The target, a cupin domain protein from Eubacteriales: MNLNNNDIIKVANIDNIDEGKEIIAMNKKFKTICFVFDVGKGLPNHTHNGYASVLVYDGSVSLEFVNGEKYELNKGDFMPFDARIEHNVIARSKSKVLVTISESLAE

The starting binder, a nanobody: QVQLVESGGGLVQAGGSLRLSCAASGFTFSIYPMWWYRQAPGKEREWVAAIGPRDGTTWYADSVKGRFTISRDNAKNTVYLQMNSLKPEDTAVYYCNVALISEDYDIEEYWGQGTQVTVSA

Predicted starting complex, target first:
């Protein structure tokens, strides 16, 4: 199935990720990325043609959507959302977050 | 190409004020958050303030909260940093910053060349 064999299928220990970003899962259906954000850093406004989730592994972030909805997320919070709606993520403190993105579900 | 050009730095007495500008081009300015950072001699670059897209929700580092104000003018593709009640410890090169994201979630950060702010005792 995977012509390039770029899938990531191995144990990741999030405690060992201390800076930058690391792709911890990748396959044909979804990708999970661990980001370490210093205060004020984050993901700029963007869209993804599918669904996503944010898990705050450590720290705190704001998740803001273009329609004005804003969510304050703290350690342990999990937020699934429709990533087709333009959004950003901004760290309120040094944070470690897991972002999963997936393909859009067809109707 | 993305370009960020800071201006407005200078020498100022403690307690004084300065307004920095960052002119942006090469991307759709209004939909991206913008950041100010600073770097003092011998120190790592540190975040100062951020402003969200469009309606401009703002965030500040504790060390500048209440003294600095970030703002944006989307019609002029410009972000500002109003710095009041300046202290010698605010002496640094100030940078504006934007991050563009690819469909593969690669983040490409762009920085201006910086503008020097010097606050004398």

Numbering runs sequentially along each chain, without an antibody scheme. The site spans target strands and loops, including the loop carrying P44, N45 and H46. Binder Y105 lies among target I33, L43, H46, H48 and I101, while binder R54, D106 and E109 form salt bridges with target E86, K21 and K41, respectively. All structures and binding outcomes here are computational estimates, and none has been measured.

Is A99→Q predicted to hurt or help binding?

Result: It hurts. A99 in CDR3 rests against target P44, and with glutamine the binder cannot be placed reliably. The space probably suits a methyl group better than a long polar side chain. Alanine stays.

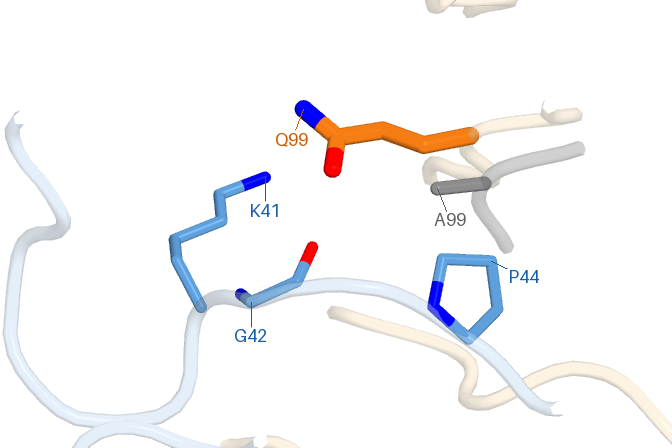
A99→Q beside target K41, G42 and P44, with the old side chain gray, the new one orange and target residues blue. Throughout, dashed lines are the polar contacts of just the one model drawn; the discussion ignores those that don't recur across predictions.

With Y105→F, would you expect a stronger or weaker binder?

Result: Weaker, by prediction. This CDR3 tyrosine sits in a largely hydrophobic patch and hydrogen-bonds to target H46. Phenylalanine lacks only the hydroxyl, yet the mutant has no dependable modelled position. That suggests the hydroxyl helps anchor the ring, and tyrosine is kept.

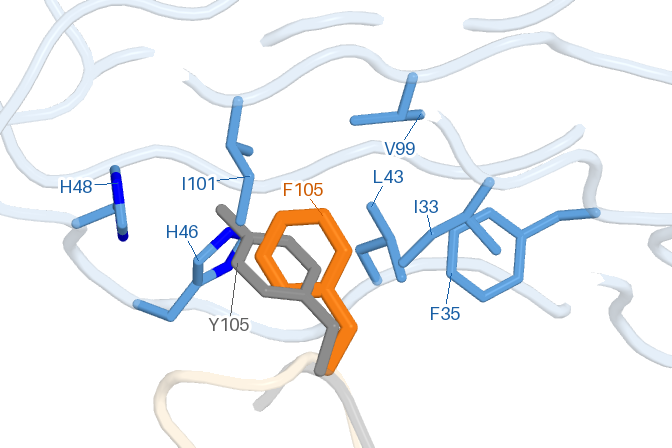
Y105→F among target I33, F35, L43, H46, H48, V99 and I101.

Does N97→E compromise predicted recognition of the target?

Result: No, recognition is about the same. N97, at the base of CDR3, only grazes target K41, whereas glutamate forms a salt bridge with it. Meanwhile, binder P53 loses its packing against target N45. The new charge pair may add little because binder E109 already partners that lysine. The change is set aside.

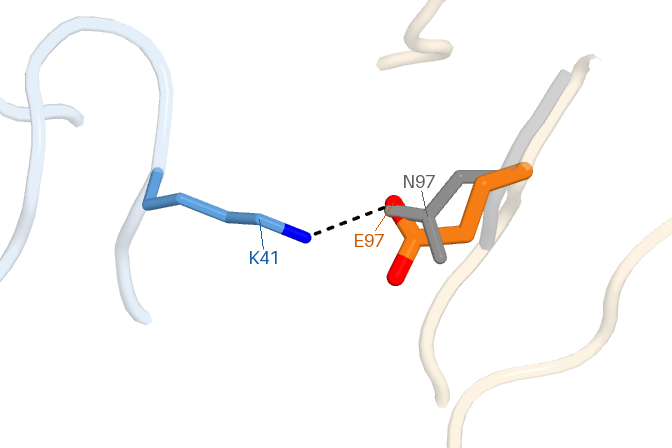
N97→E next to target K41.

How would you rate T57→H: helps, hurts, or neutral?

Result: Neutral, as computed. Both threonine and histidine at this CDR2 position merely brush target E64 and K70, so the larger ring seems to find nothing new to hold. Threonine remains.

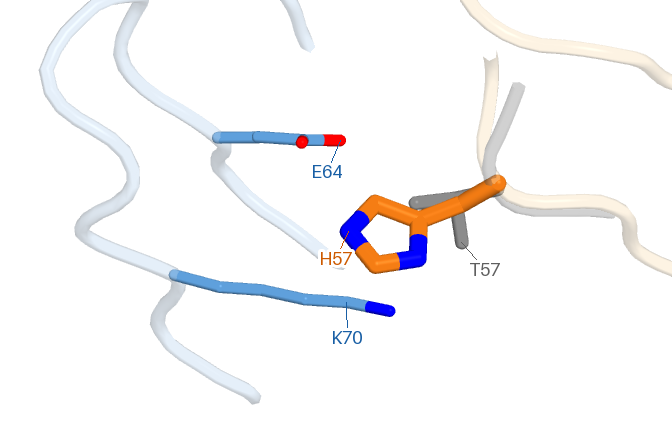
T57→H near target E64 and K70.

Should we expect W59→K + Y105→L to hurt or help binding?

Result: It hurts predicted binding. W59 in CDR2 lies against target I90, and Y105 occupies the patch around target L43 and H46. With both aromatic rings replaced, no trustworthy arrangement of the complex emerges. Either change could be responsible, and neither is carried forward.

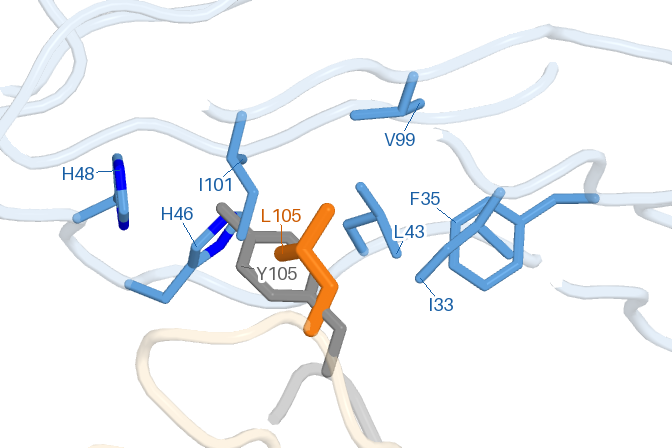
Y105→L among target I33, F35, L43, H46, H48, V99 and I101.

If I107→T were made, would you call the mutant stronger or weaker?

Result: Neither; predicted binding is comparable. I107 in CDR3 leans on target L43, while threonine hydrogen-bonds to target K21 through both side chain and backbone. Binder Y105 gains contact with target V99, and framework Y37 loses its hydrogen bond to target K41. Gains and losses appear to cancel, and isoleucine stays.

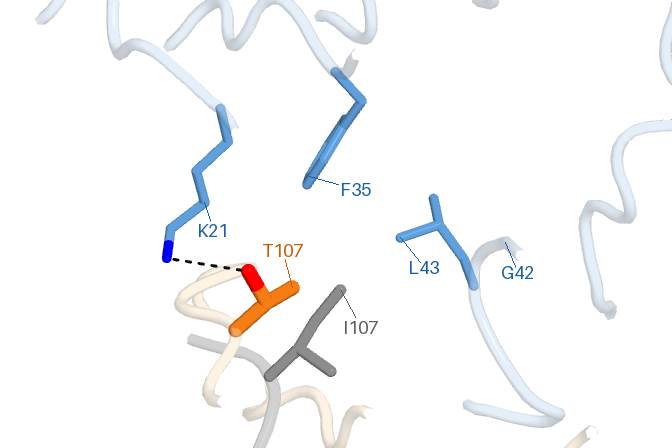
I107→T with target K21, F35, G42 and L43.

Does R54→Y + L100→F compromise recognition?

Result: No, predicted recognition improves. R54 in CDR2 offers a salt bridge to target E86. Tyrosine instead hydrogen-bonds to target N45 and E86 and settles against N45, E64, F65 and V66. Binder P33 also picks up target N88, while binder P53 lets go of N45.

In CDR3, residue 100 only skims target P44 before and after. The tyrosine, with a broad ring and a polar tip suited to this mixed surface, is the likelier contributor, but the changes are not tested separately. Both enter the working design.

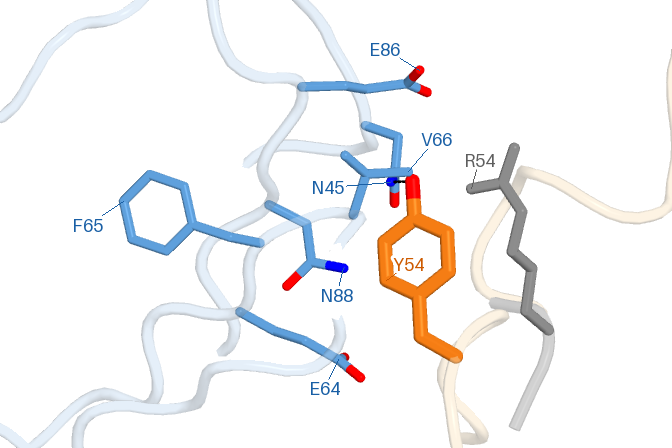
R54→Y with target N45, E64, F65, V66, E86 and N88, the old binder overlaid on the new pose.

What is your rating for Y32→T: helps, hurts, or neutral?

Result: Neutral in the prediction. In the working design, Y32 of CDR1 hardly reaches target N45, and threonine makes no lasting contact. Binder P33 slips off target N88, binder Y37 loses its hydrogen bond to target K41, and binder K65 approaches the similarly charged target R92. These shifts apparently cost little, and the change is not adopted.

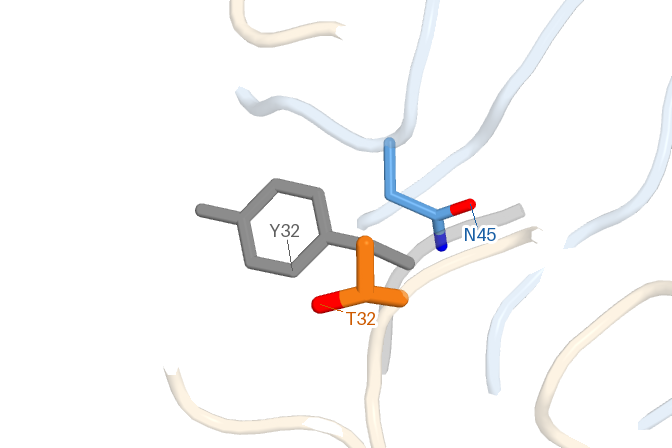
Y32→T near target N45.

Does P33→N hurt or help binding to the target?

Result: It helps, by a large predicted margin. P33 in CDR1 sits against target P44 and N88. Asparagine keeps the N88 contact and hydrogen-bonds to target N45 through its own backbone, while its side chain bonds to the backbone of N45. Proline has neither a backbone NH nor a polar side chain, which plausibly explains the gain.

Binder Y54 also gains contacts with target E86 and H87 while giving up its hydrogen bond to N45, and binder W59 and I107 lose some packing. N33 joins the working design.

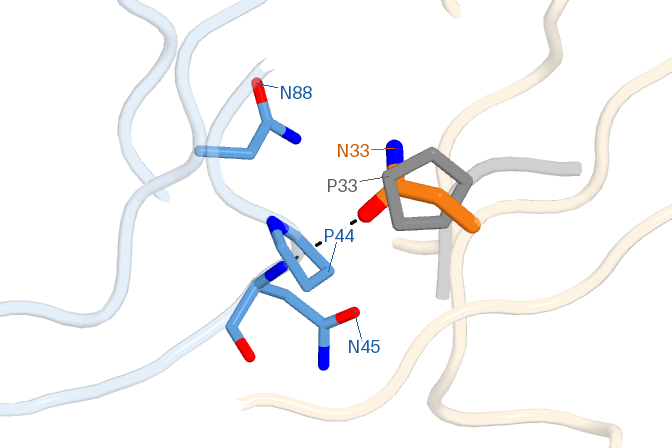
P33→N beside target P44, N45 and N88.

Would Y32→E give a stronger or weaker binder?

Result: Stronger, as modelled. Glutamate, like tyrosine, makes only glancing contact with target N45. Binder Y54 regains its hydrogen bond to N45 and stops packing against target H87, while the backbone of binder N33 loses its bond to N45. These contacts do not clearly explain the improvement. E32 is carried forward.

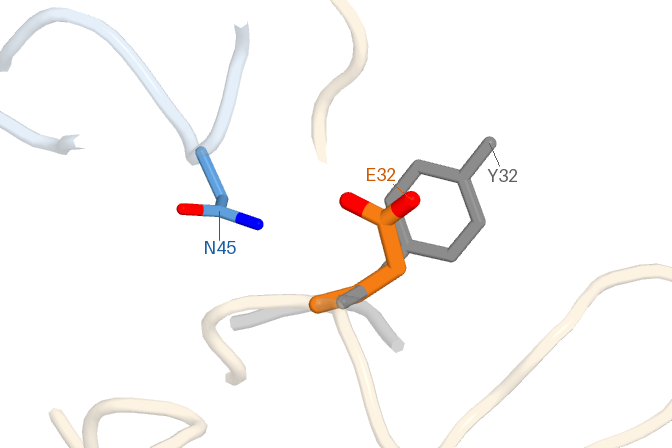
Y32→E near target N45.

Is recognition compromised by N33→T?

Result: Yes, predicted recognition is severely compromised. Threonine hydrogen-bonds to target N45 and N88, but it lacks the bond that asparagine's side chain makes to the N45 backbone. Binder I31 also loses its backbone bond to N45. The geometry of the bonds probably matters more than polarity alone, and N33 stays.

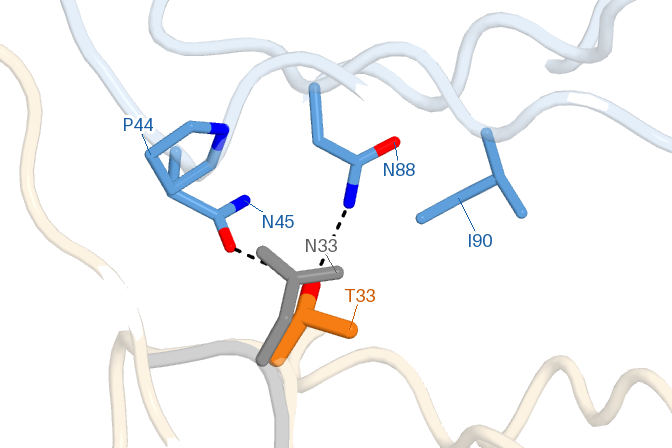
N33→T with target P44, N45, N88 and I90.

Where would you place N33→K: helps, hurts, or neutral?

Result: It hurts, with a large computed loss. Lysine touches and hydrogen-bonds to target N88 but misses the N45 backbone. Binder W35 comes away from target P44 and I90, and binder P53 from N45, suggesting that the long side chain also disturbs its neighbours. The working design is unchanged.

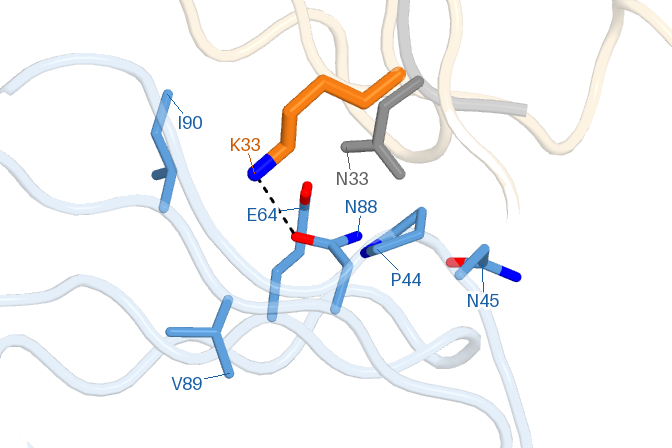
N33→K with target P44, N45, E64, N88, V89 and I90.

Would you say D106→E hurts or helps binding?

Result: Neither, by prediction. Both acids at this CDR3 position form a salt bridge with target K21, so the extra length seems tolerated, although binder I107 loses contact with target P44. Aspartate is retained.

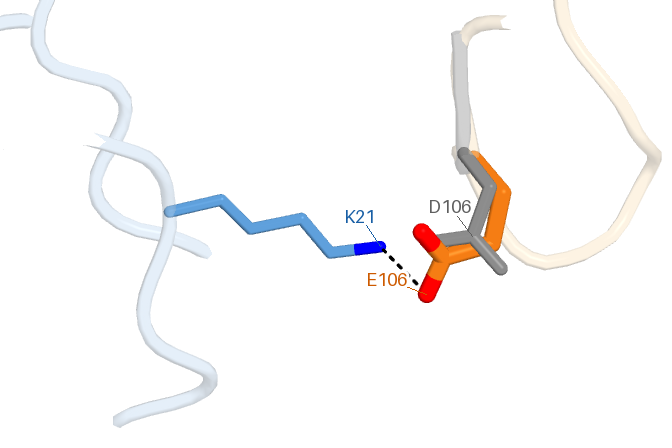
D106→E next to target K21.

If we make Y105→N, is the binder stronger or weaker?

Result: It is predicted to be far weaker. Tyrosine nestles against target I33, F35, L43, H46 and I101, and the asparagine mutant cannot be positioned with confidence. A short amide probably can neither fill this hydrophobic patch nor reach H46 as the hydroxyl does. Y105 stays.

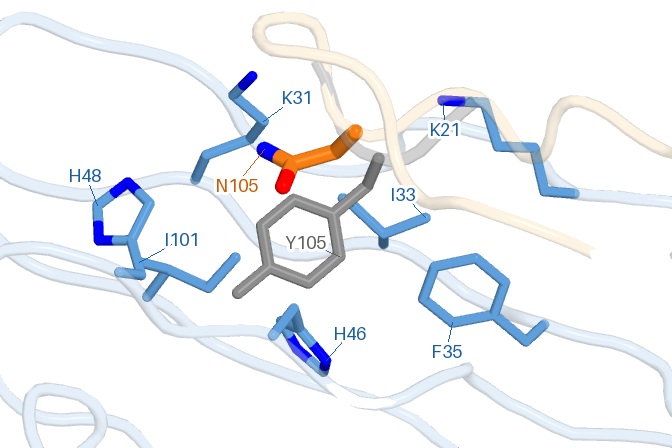
Y105→N with target K21, K31, I33, F35, H46, H48 and I101.

Does N33→L + Y54→E compromise recognition of the target?

Result: Yes, modelled recognition is compromised. Leucine lies against target P44, N45, N88 and I90, but its side chain cannot bond to the N45 backbone. Glutamate holds none of tyrosine's contacts, perhaps partly because target E64 and E86 repel it. Binder W59 gains contact with E64. The loss cannot be assigned to either change alone, and both are dropped.

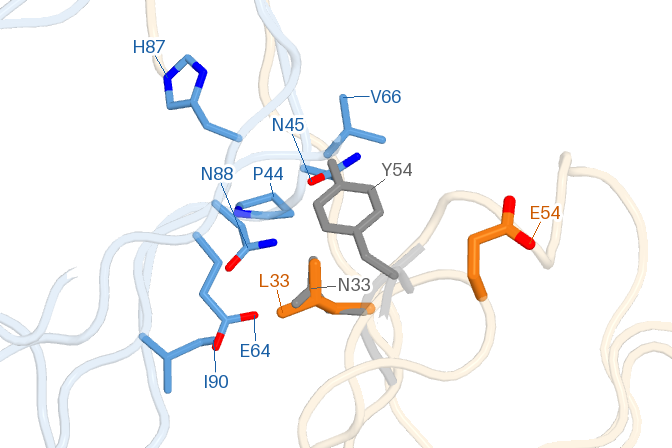
N33→L + Y54→E with target P44, N45, E64, V66, H87, N88 and I90.

How do you rate Y54→P: helps, hurts, or neutral?

Result: It hurts predicted binding greatly. Tyrosine covers target N45, E64, F65, V66 and E86, whereas proline has no stable contact. Binder I31 and N33 also lose their hydrogen bonds to N45, and binder W35 leaves target I90. Removing the ring and constraining the backbone may unsettle CDR1 as well as CDR2. Tyrosine is kept.

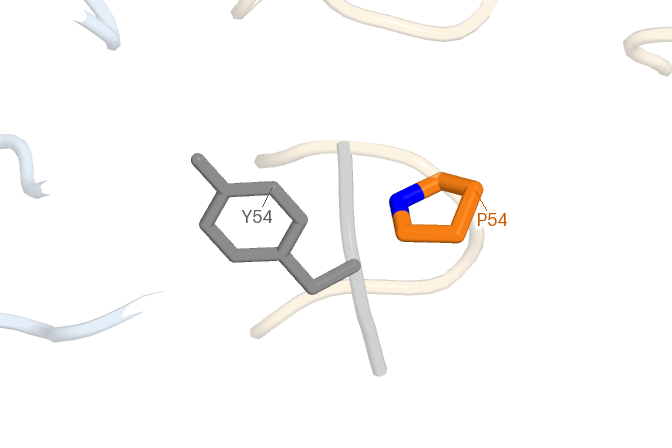
Y54→P, with the old binder overlaid on the new pose and no target residue near enough to draw.

The best design overall carries Y32→E + P33→N + R54→Y + L100→F: QVQLVESGGGLVQAGGSLRLSCAASGFTFSIENMWWYRQAPGKEREWVAAIGPYDGTTWYADSVKGRFTISRDNAKNTVYLQMNSLKPEDTAVYYCNVAFISEDYDIEEYWGQGTQVTVSA

Its interface is modelled with confidence, and it is predicted to bind far better than the starting nanobody.

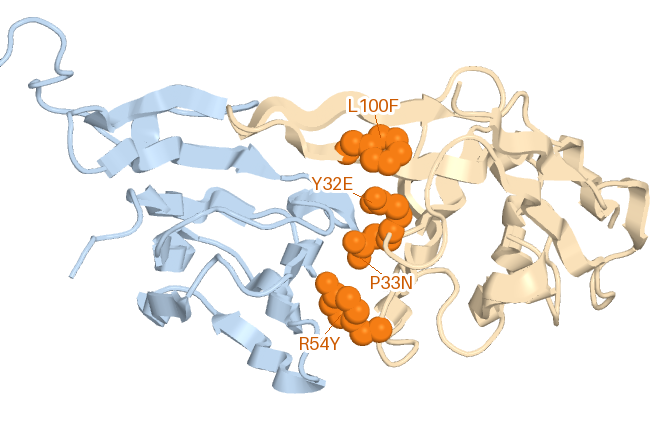
The whole final complex, with the target pale blue, the binder pale orange and side chains that differ from the start as orange spheres.

So what does this target want from a binder? The predictions favor tyrosine at binder position 105, filling the hydrophobic patch and bonding to target H46. They favor asparagine at 33, reaching the backbone of target N45, and tyrosine at 54, spanning target N45, E64 to V66 and E86. Alanine suits binder position 99, and glutamate is favored at 32 for unclear reasons. Either acid serves at 106, opposite target K21, while the contribution of binder F100 is unresolved.

The predictions argue against removing the hydroxyl or ring at binder position 105, placing proline, threonine or lysine at 33, or introducing proline at 54 or glutamine at 99. Added polar contacts from positions 97 and 107 bring no clear predicted gain.